The target was a bacterial CdiA-CT RNase A domain-containing protein from Streptosporangiaceae, possibly just one domain of it.

Target sequence: MPNGILRWEDPAPVKTPTNKEYEPIAAELQKNPNRWAVVAETPDTPEGRRDANRLYNAVKNGYRGFRNDDSGTFQAVTRTITKDGGGKAVLVHVQYVPR

Starting antibody Fv, with the heavy chain (HC) and light chain (LC) each numbered sequentially: VH: QVQLVQSGAEVKKPGSSVKVSCKASGYTSGDYQIHWVRQAPGQGLEWIGYIVFYNGLTEYNQKFKDKATITADESTNTAYMELSSLRSEDTAVYYCARNKVGLPYWGQGTLVTVSS VL: DIQMTQSPSTLSASVGDRVTITCSASSSIDGAHWYQQKPGKAPKLLIYTTNNLQSGVPARFSGSGSGTEFTLTISSLQPDDFATYYCHQTYSEPYTFGQGTKVEVK

Folding the sequences together gives this model.
């Protein structure tokens, strides 16, 4: 059994494998807080809706470059629009709200 | 505050179907998703799928894609899950939950019992 | 599919104990959530995105981890904390839960 402290030592940092796919977008939004931006537009097709929804989920969960914590959060909404010519699209709007 | 109220317990025979409802009340701004999660007796939680309430987009766990059909009625703020071709192993409590970060809002659960 | 594997499956503890529950993801994810469930009740979110305490959850609960390894810690177990705990990932569909850890009276 030890009879005292061997040494004062900080634990080594845990390496964090982080997906940074959206980090440039997140950084730009952080520079412009409380402002909605259109970050994606997809066709209103099954594949396009899935792509839009994956971005929405990444924002809401704070993943792939969107970090939600006590200093601030990213918010997202989707909107289906009718484009010129009658085709439909899905927009993903994102903003950063500091705390 | 968000509340989710589910329909009551059901007893069903094998081969039949059941439709569970989940009525959302309280304020929710913009888009949200209603998730469905099952829990067999004495077992853990299993994610079934969700619906994006605003536009009706659905995503399913592939395990349940031929078992569950998730729908919503925006005018009544109600989501539904229909389970088809019921078997005894479909006996479980079925929860609905609303997203934010993670799933902070849950319905009370609906027990579906499938027995002959 | 990303599997979430909790350890231990059952944990016997006394009031006042420090309790640690671990969750391993089969591939790297950006965060995990933790839920508490009591018999006959719906799950209750405790921790979202690894280390963020949900509103109304006591400060004795905390989370940590990254990549594939995540932990839930209860710094001083209280009588209200005897329950089953689940980790959960919403990084990649299907959104999977851990199998659960039952914390019971020693």
């Amino acid at each position: 059994m030890p009879n005292g402290i061997l040494r004062w030592e900080d634990p080594a940092p845990v390496k964090t494998p982080t997906n940074k796919e959206y980090e440039p977008i997140a950084a730009e939004l952080q520079k412009n807080p409380n402002r909605w931006a259109v970050v994606a537009e997809t066709p209103d097709t099954p594949e396009g809706r899935r792509d839009a929804n994956r971005l929405y989920n990444a924002v809401k969960n704070g993943y792939r470059g969107f970090r939600n914590d006590d200093s601030g959060t990213f918010q997202a909404v989707t909107r289906t629009i009718t484009k010129d010519g009658g085709g439909k699209a899905v927009l993903v709007h994102v903003q950063y709200v500091p705390r | 505050q968000v509340q989710l109220v589910q329909s009551g317990a059901e007893v069903k025979k094998p081969g039949s179907s059941v439709k569970v409802s989940c009525k959302a009340s309280g304020y929710t701004s913009g888009d949200y998703q209603i998730h469905w999660v099952r829990q067999a007796p004495g077992q853990g939680l299993e994610w079934i799928g969700y619906i994006v309430f605003y536009n009706g987009l659905t995503e399913y766990n592939q395990k349940f894609k031929d078992k569950a059909t998730i729908t919503a009625d925006e005018s009544t703020n109600t989501a539904y899950m229909e389970l088809s071709s019921l078997r005894s192993e479909d006996t479980a409590v079925y929860y609905c939950a609303r997203n934010k970060v993670g799933l902070p809002y849950w319905g009370q659960g609906t027990l579906v019992t499938v027995s002959s | 599919d990303i599997q979430m594997t909790q350890s231990p499956s059952t944990l016997s503890a006394s009031v006042g104990d420090r309790v640690t529950i671990t969750c391993s993801a089969s591939s790297s994810i950006d965060g995990a959530h933790w839920y508490q469930q009591k018999p006959g009740k719906a799950p209750k979110l405790l921790i979202y995105t690894t280390n963020n305490l949900q509103s109304g959850v006591p400060a004795r609960f905390s989370g940590s981890g990254s990549g594939t390894e995540f932990t839930l810690t209860i710094s001083s177990l209280q009588p209200d904390d005897f329950a089953t705990y689940y980790c959960h990932q919403t990084y990649s569909e299907p959104y999977t839960f851990g199998q659960g850890t039952k914390v019971e009276v020693k």

All structures and binding effects described here were computed, and none was measured in a laboratory.

## Candidate 1: HC 33

HC Gln33→Asn was predicted to make the binder far less potent than the starting design. In CDR-H1, glutamine had hydrogen-bonded to Asn53 and Asn57 on the target's helical face. Asparagine offered the same amide one carbon shorter, but the variant could not be placed reliably, leaving the cause unclear.

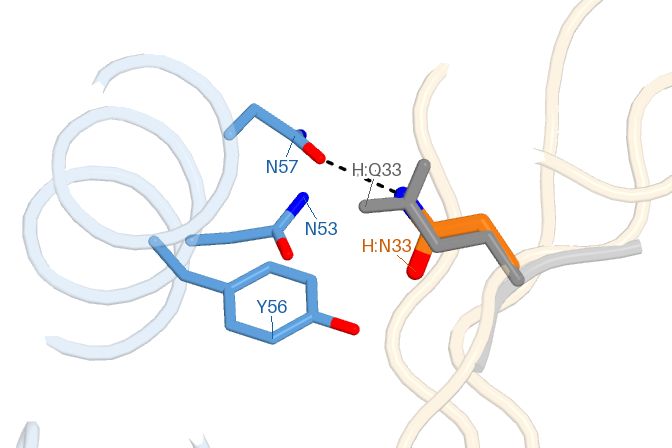
HC Gln33→Asn near target Asn53, Tyr56 and Asn57, with the old side chain gray, the new one orange and target residues blue. Each close-up shows one of several predicted models, with close polar atoms joined by dashes; the discussion ignores those that don't recur across predictions.

## Candidate 2: HC 57

HC Leu57→Arg probably made a much worse binder, according to the prediction. This CDR-H2 leucine had rested against target Arg49 and Asn53, whereas the variant found no dependable binding position. A positive charge beside target Arg49 and Arg50 may have been repelled.

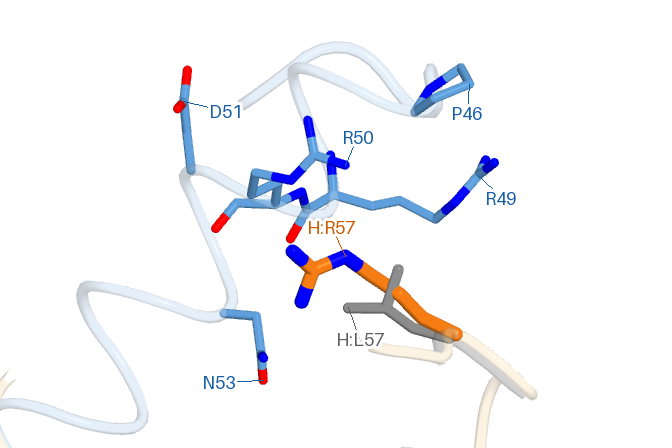
HC Leu57→Arg, overlaid on the earlier pose, near target Arg49, Arg50 and Asn53.

## Candidate 3: LC 95

Against the target, the LC Tyr95→His variant was predicted to perform worse than the running best. The CDR-L3 tyrosine had hydrogen-bonded to target Asn57. With histidine the placement became uncertain, perhaps because the smaller ring filled the space less well.

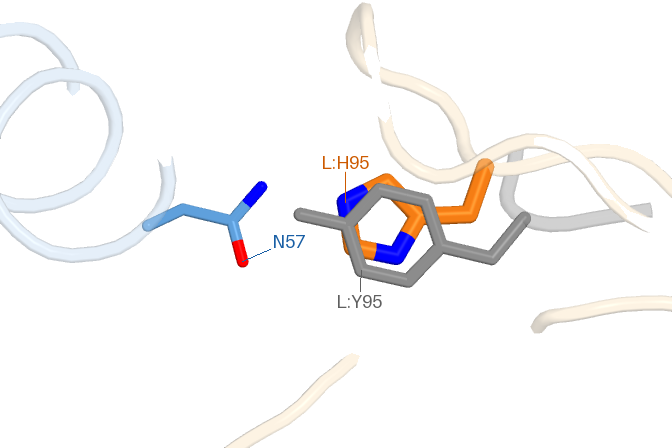
LC Tyr95→His beside target Asn57.

## Candidate 4: HC 30 and 32, LC 95

Next came HC Gly30→Arg/HC Tyr32→Ser/LC Tyr95→Lys, which sharply diminished predicted binding. HC Gly30 had made no lasting contact, HC Tyr32 had only grazed target Tyr56, and LC Tyr95 had bonded to target Asn57. No convincing complex emerged, and the loss could not be assigned to one substitution.

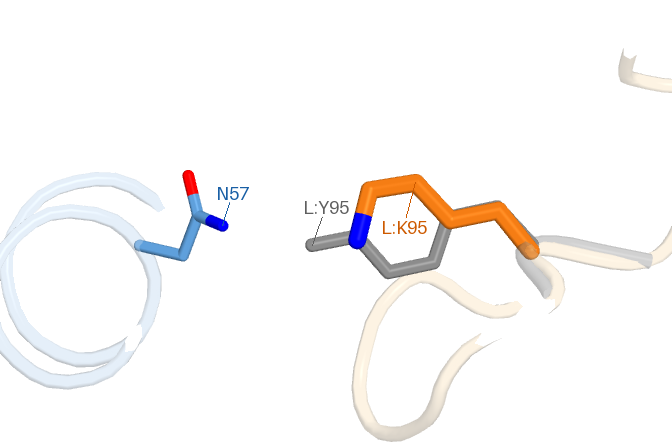
LC Tyr95→Lys, overlaid on the earlier pose, beside target Asn57.

## Candidate 5: HC 33

HC Gln33→Arg left the binder far less potent than the running best in the prediction. A long, charged side chain replaced the amide that had engaged target Asn53 and Asn57, and the docking became unreliable. That polar pair may suit a neutral amide, which can both donate and accept hydrogen bonds.

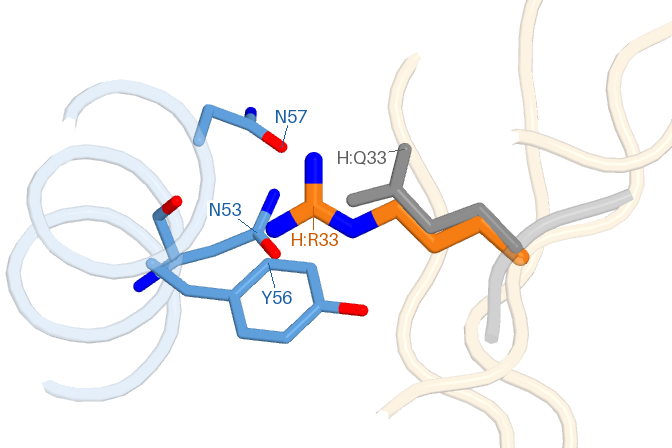
HC Gln33→Arg, overlaid on the earlier pose, near target Asn53, Tyr56 and Asn57.

## Candidate 6: LC 91

LC Tyr91→His was predicted to give a worse binder. This CDR-L3 tyrosine had hydrogen-bonded to target Asn19, lain against target Tyr63 and Arg64, and bonded to Arg64 through its own backbone. The variant's position was unresolved, and a more polar ring may have suited that packing poorly.

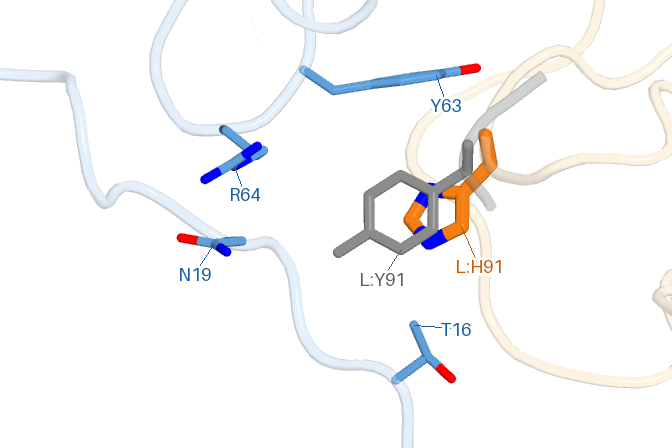
LC Tyr91→His near target Asn19, Tyr63 and Arg64.

## Candidate 7: HC 32

The HC Tyr32→Ala variant was predicted to outperform the running best, and replaced it. Tyrosine had only brushed target Tyr56, and alanine made no lasting contact.

Elsewhere, the backbone of HC Asn55 gained a hydrogen bond to target Arg49. HC Asp31 lost its salt bridge to target Arg79, HC Tyr50 its packing against target Asn53, and LC Gly31 its backbone bond to target Tyr63. These contacts did not explain the gain, though removing a bulky ring may have let CDR-H1 settle differently.

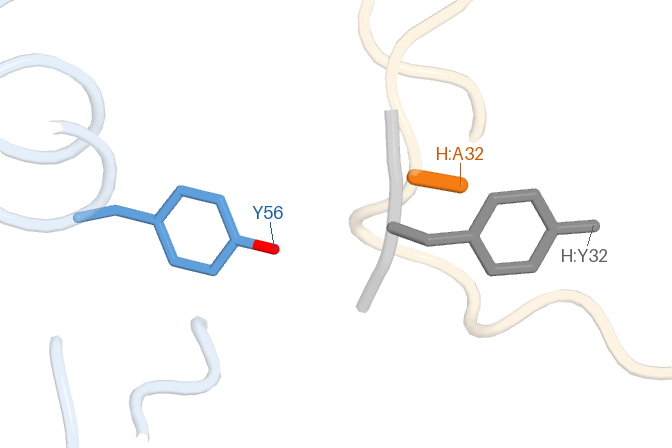
HC Tyr32→Ala beside target Tyr56.

## Candidate 8: LC 30

With LC Asp30→Asn, predicted binding fell steeply. The CDR-L1 aspartate had leaned on target Tyr63 and hydrogen-bonded to the backbone of target Arg64. Asparagine, similar in size but neutral, gave no trustworthy complex, suggesting that the negative charge mattered near this arginine-bearing loop.

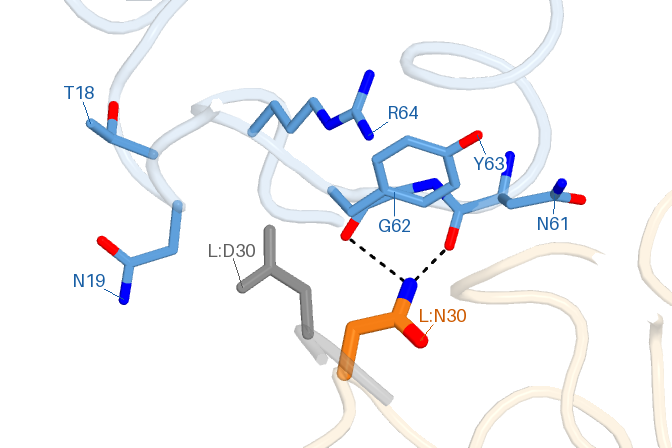
LC Asp30→Asn near target Asn19, Tyr63 and Arg64.

## Candidate 9: LC 91

LC Tyr91→Pro was expected to render the binder far less potent. Tyrosine had engaged target Asn19, Tyr63 and Arg64, but the proline variant had no well-defined placement. Proline restricts the backbone and may have distorted CDR-L3 where it bonded to target Arg64.

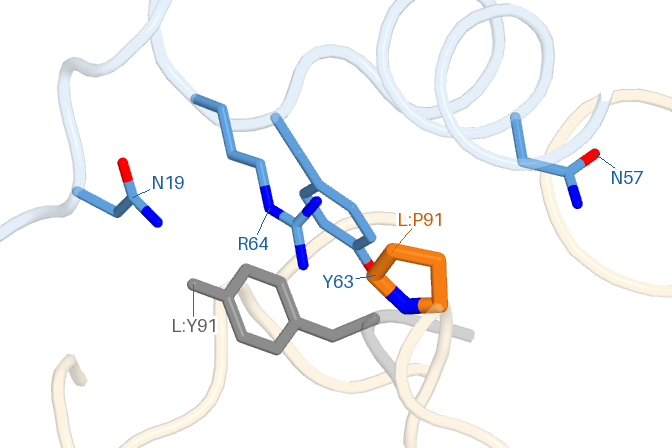
LC Tyr91→Pro near target Asn19, Tyr63 and Arg64.

## Candidate 10: HC 33

HC Gln33→Asn, now alongside HC Ala32, again gave a much worse binder by prediction. Glutamine had still bridged target Asn53 and Asn57, while the variant could not be docked with certainty. The shorter amide fared poorly in this setting too, for reasons the contacts did not reveal.

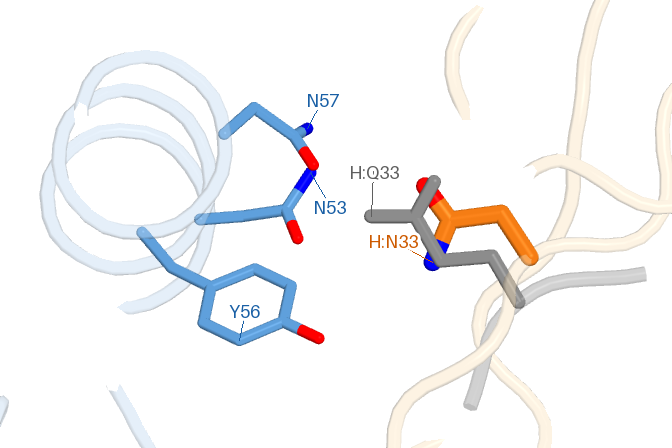
HC Gln33→Asn near target Asn53, Tyr56 and Asn57.

## Candidate 11: HC 50 and 54, LC 30

The HC Tyr50→Phe/HC Tyr54→Leu/LC Asp30→Asn variant was predicted to perform far below the running best. It removed two CDR-H2 hydroxyls, from tyrosines that had bonded to target Asn53 and Thr78, respectively, along with the charge beside target Tyr63 and Arg64. No reliable arrangement was found. Because LC Asp30→Asn had been damaging alone, this said little about either tyrosine.

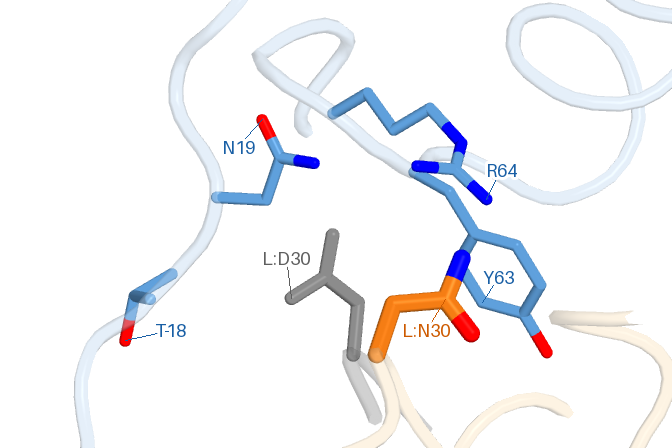
LC Asp30→Asn, overlaid on the earlier pose, near target Asn19, Tyr63 and Arg64.

## Candidate 12: HC 31

When HC Asp31→Leu was examined, predicted binding was greatly diminished. This CDR-H1 aspartate had sat against target Tyr56 and hydrogen-bonded to the backbone of target Thr78, in a strand. A leucine side chain cannot make that bond, which may be why the variant lacked a credible binding position.

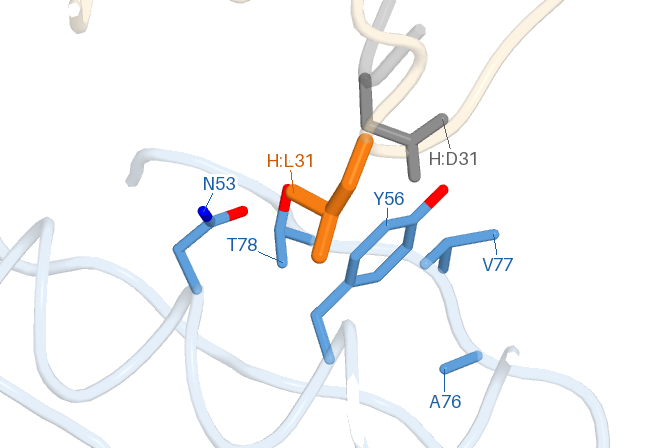
HC Asp31→Leu, overlaid on the earlier pose, near target Tyr56, Val77 and Thr78.

## Candidate 13: HC 52 and 57

HC Val52→Asn/HC Leu57→His made the binder less potent in the prediction. HC 52 stayed marginal, skimming target Asn53 before and both Asn53 and Thr78 afterwards. HC Leu57 had covered target Arg49, Arg50 and Asn53, but histidine kept only Arg49.

New contacts formed with target Tyr56, Asn61 and Tyr63, while HC Tyr54 and HC Asn55 lost their bonds to target Thr78 and Arg49. A looser fit of CDR-H2 was a plausible cause, with neither substitution isolated.

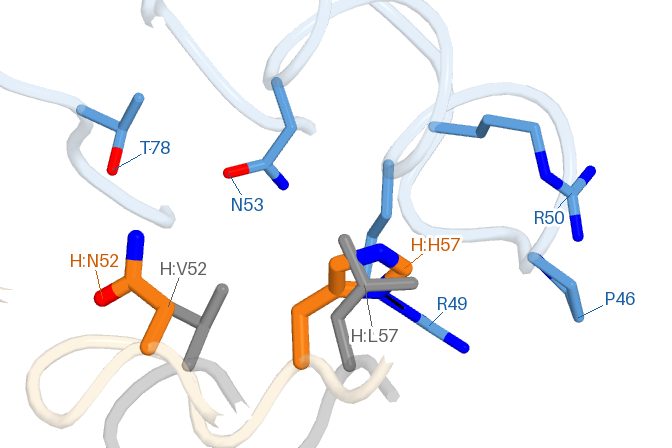
HC Val52→Asn/HC Leu57→His near target Arg49, Arg50, Asn53 and Thr78.

## Candidate 14: HC 55

HC Asn55→Ala likely gave a much worse binder, as modelled. The CDR-H2 asparagine had nestled against target Arg49 and bonded to it through its backbone, whereas alanine only grazed target Thr78 and Thr80.

HC Asp31 gained contacts with target Val77 and Arg79, and HC Gln33 with target Tyr56. However, HC Gln33, Tyr54 and Leu57 lost their respective holds on target Asn53, Thr78 and Arg50. The asparagine may have kept the loop aligned with the helix.

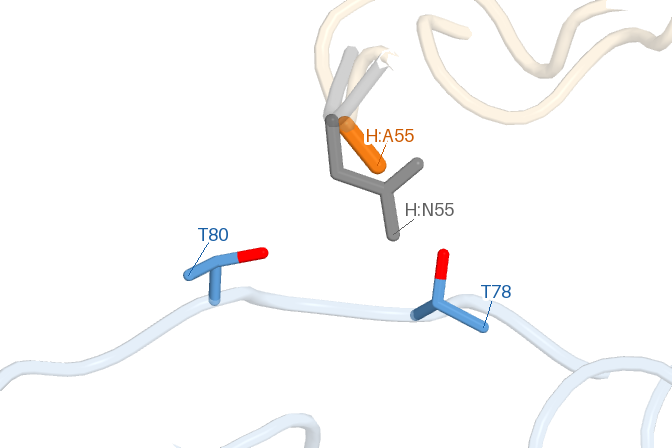
HC Asn55→Ala near target Thr78 and Thr80, with the old binder overlaid on the new pose.

## Candidate 15: LC 90 and 91

Against the target, LC Thr90→Asn/LC Tyr91→Leu was predicted to perform better, and became the running best. In CDR-L3, threonine had scarcely reached target Asn61 and Tyr63, while asparagine both packed against Tyr63 and hydrogen-bonded to it. Leucine gave up the bond to target Asn19 but preserved the packing against Tyr63 and Arg64, and the backbone bond to Arg64.

LC His33 gained a bond to target Tyr63 and HC Asp31 one to target Tyr56, while LC Tyr95 lost its bond to target Asn57. A closer fit around Tyr63 may have driven the gain, though the credit belonged to the pair.

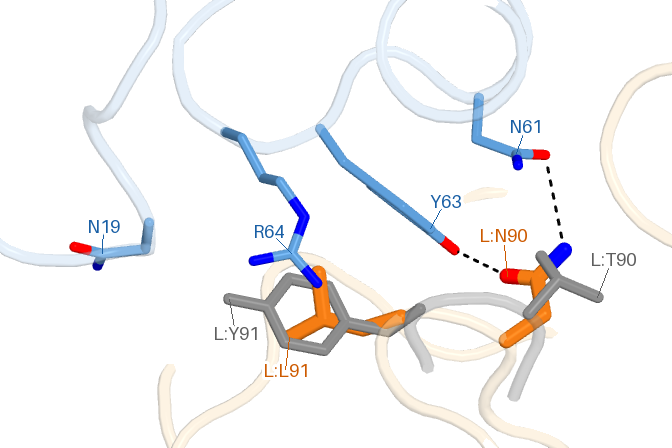
LC Thr90→Asn/LC Tyr91→Leu near target Asn19, Asn61, Tyr63 and Arg64.

## Candidate 16: HC 100, LC 90 and 91

The combination HC Lys100→Asp/LC Asn90→Val/LC Leu91→Tyr reduced predicted binding. In CDR-H3, lysine had lightly touched target Lys60 and Asn61, whereas aspartate formed a salt bridge with Lys60. LC Tyr91 added hydrogen bonds to target Asn19 and Arg64. LC Val90 lay against target Asn61 and Tyr63 but lacked asparagine's bond to Tyr63.

Bonds to target Asn61 appeared elsewhere, while LC His33 and HC Asp31 lost theirs to target Tyr63 and Tyr56. Those losses may have outweighed the additions.

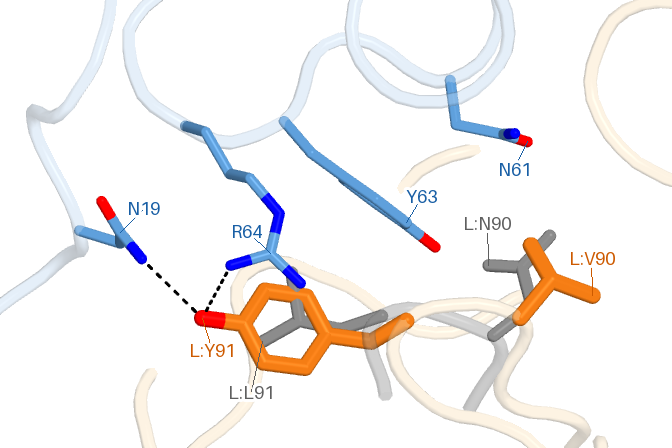
LC Asn90→Val/LC Leu91→Tyr near target Asn19, Asn61, Tyr63 and Arg64.

## Candidate 17: HC 33 and 100, LC 91

HC Gln33→Asn/HC Lys100→Asp/LC Leu91→Tyr was predicted to make the binder more potent, and became the running best. HC Asn33 kept both bonds to target Asn53 and Asn57. HC Asp100 turned a glancing encounter between like charges into packing and a salt bridge with target Lys60. LC Tyr91 regained target Asn19 and kept Tyr63, but gave up leucine's contacts with Arg64.

HC Asp31 recovered its salt bridge to target Arg79 and its backbone bond to target Tyr56, and HC Asn99 bonded to target Asn57. The variant differed from candidate 16 at both HC 33 and LC 90, so neither could be singled out. Still, a substitution that had twice fared badly alone was accommodated in these new surroundings.

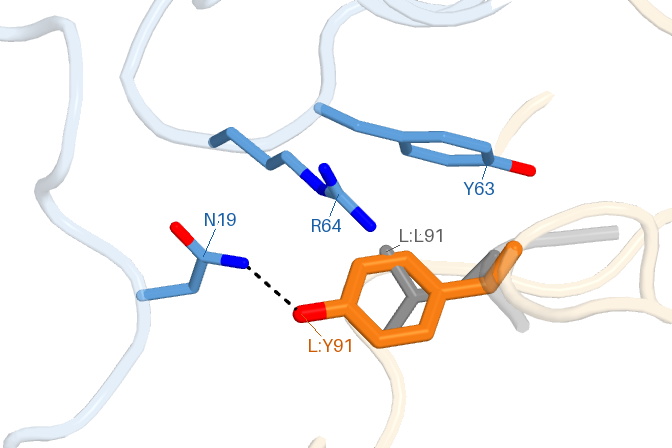
LC Leu91→Tyr near target Asn19, Tyr63 and Arg64.

## The resulting design

Candidate 17 was the overall best, with a confidently modelled interface and far better predicted binding than the start. It carried HC Tyr32→Ala/HC Gln33→Asn/HC Lys100→Asp/LC Thr90→Asn, with LC 91 back to tyrosine.

Final sequence: VH: QVQLVQSGAEVKKPGSSVKVSCKASGYTSGDANIHWVRQAPGQGLEWIGYIVFYNGLTEYNQKFKDKATITADESTNTAYMELSSLRSEDTAVYYCARNDVGLPYWGQGTLVTVSS VL: DIQMTQSPSTLSASVGDRVTITCSASSSIDGAHWYQQKPGKAPKLLIYTTNNLQSGVPARFSGSGSGTEFTLTISSLQPDDFATYYCHQNYSEPYTFGQGTKVEVK

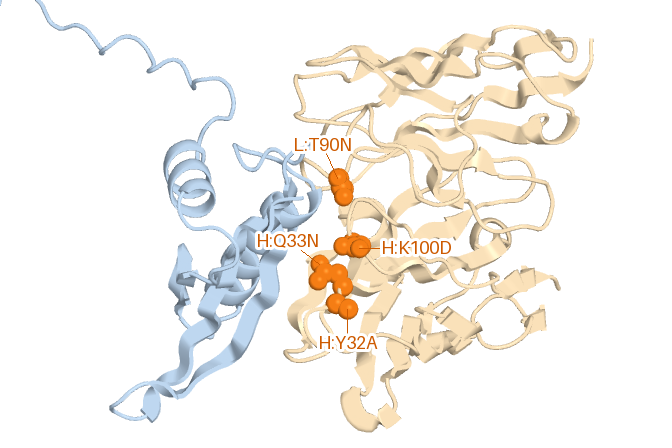
The final complex, with the target pale blue, the binder pale orange and side chains that differ from the start as orange spheres.

## What this target wants from a binder

The predictions favored acidic side chains around the target's basic residues. HC Asp31 met target Arg79, HC Asp100 met Lys60, HC Glu59 met Arg50 and LC Glu93 met Arg54, though the two glutamates were never varied. LC Asp30 bonded to the backbone of target Arg64.

Along the helical face, they favored a neutral amide at HC 33 for target Asn53 and Asn57, with its length depending on context. HC Asn55 and HC Leu57 suited the patch around target Arg49, and HC 32 did better with alanine than tyrosine. Around target Tyr63, the preferred designs had asparagine at LC 90, supported by LC His33, and tyrosine or leucine at LC 91. LC 95 did best as tyrosine, even though its hydrogen bond was dispensable.

The predictions argued against arginine at HC 33 or 57, loss of the aspartates at HC 31 or LC 30, alanine at HC 55, histidine at LC 91 or 95, and proline at LC 91.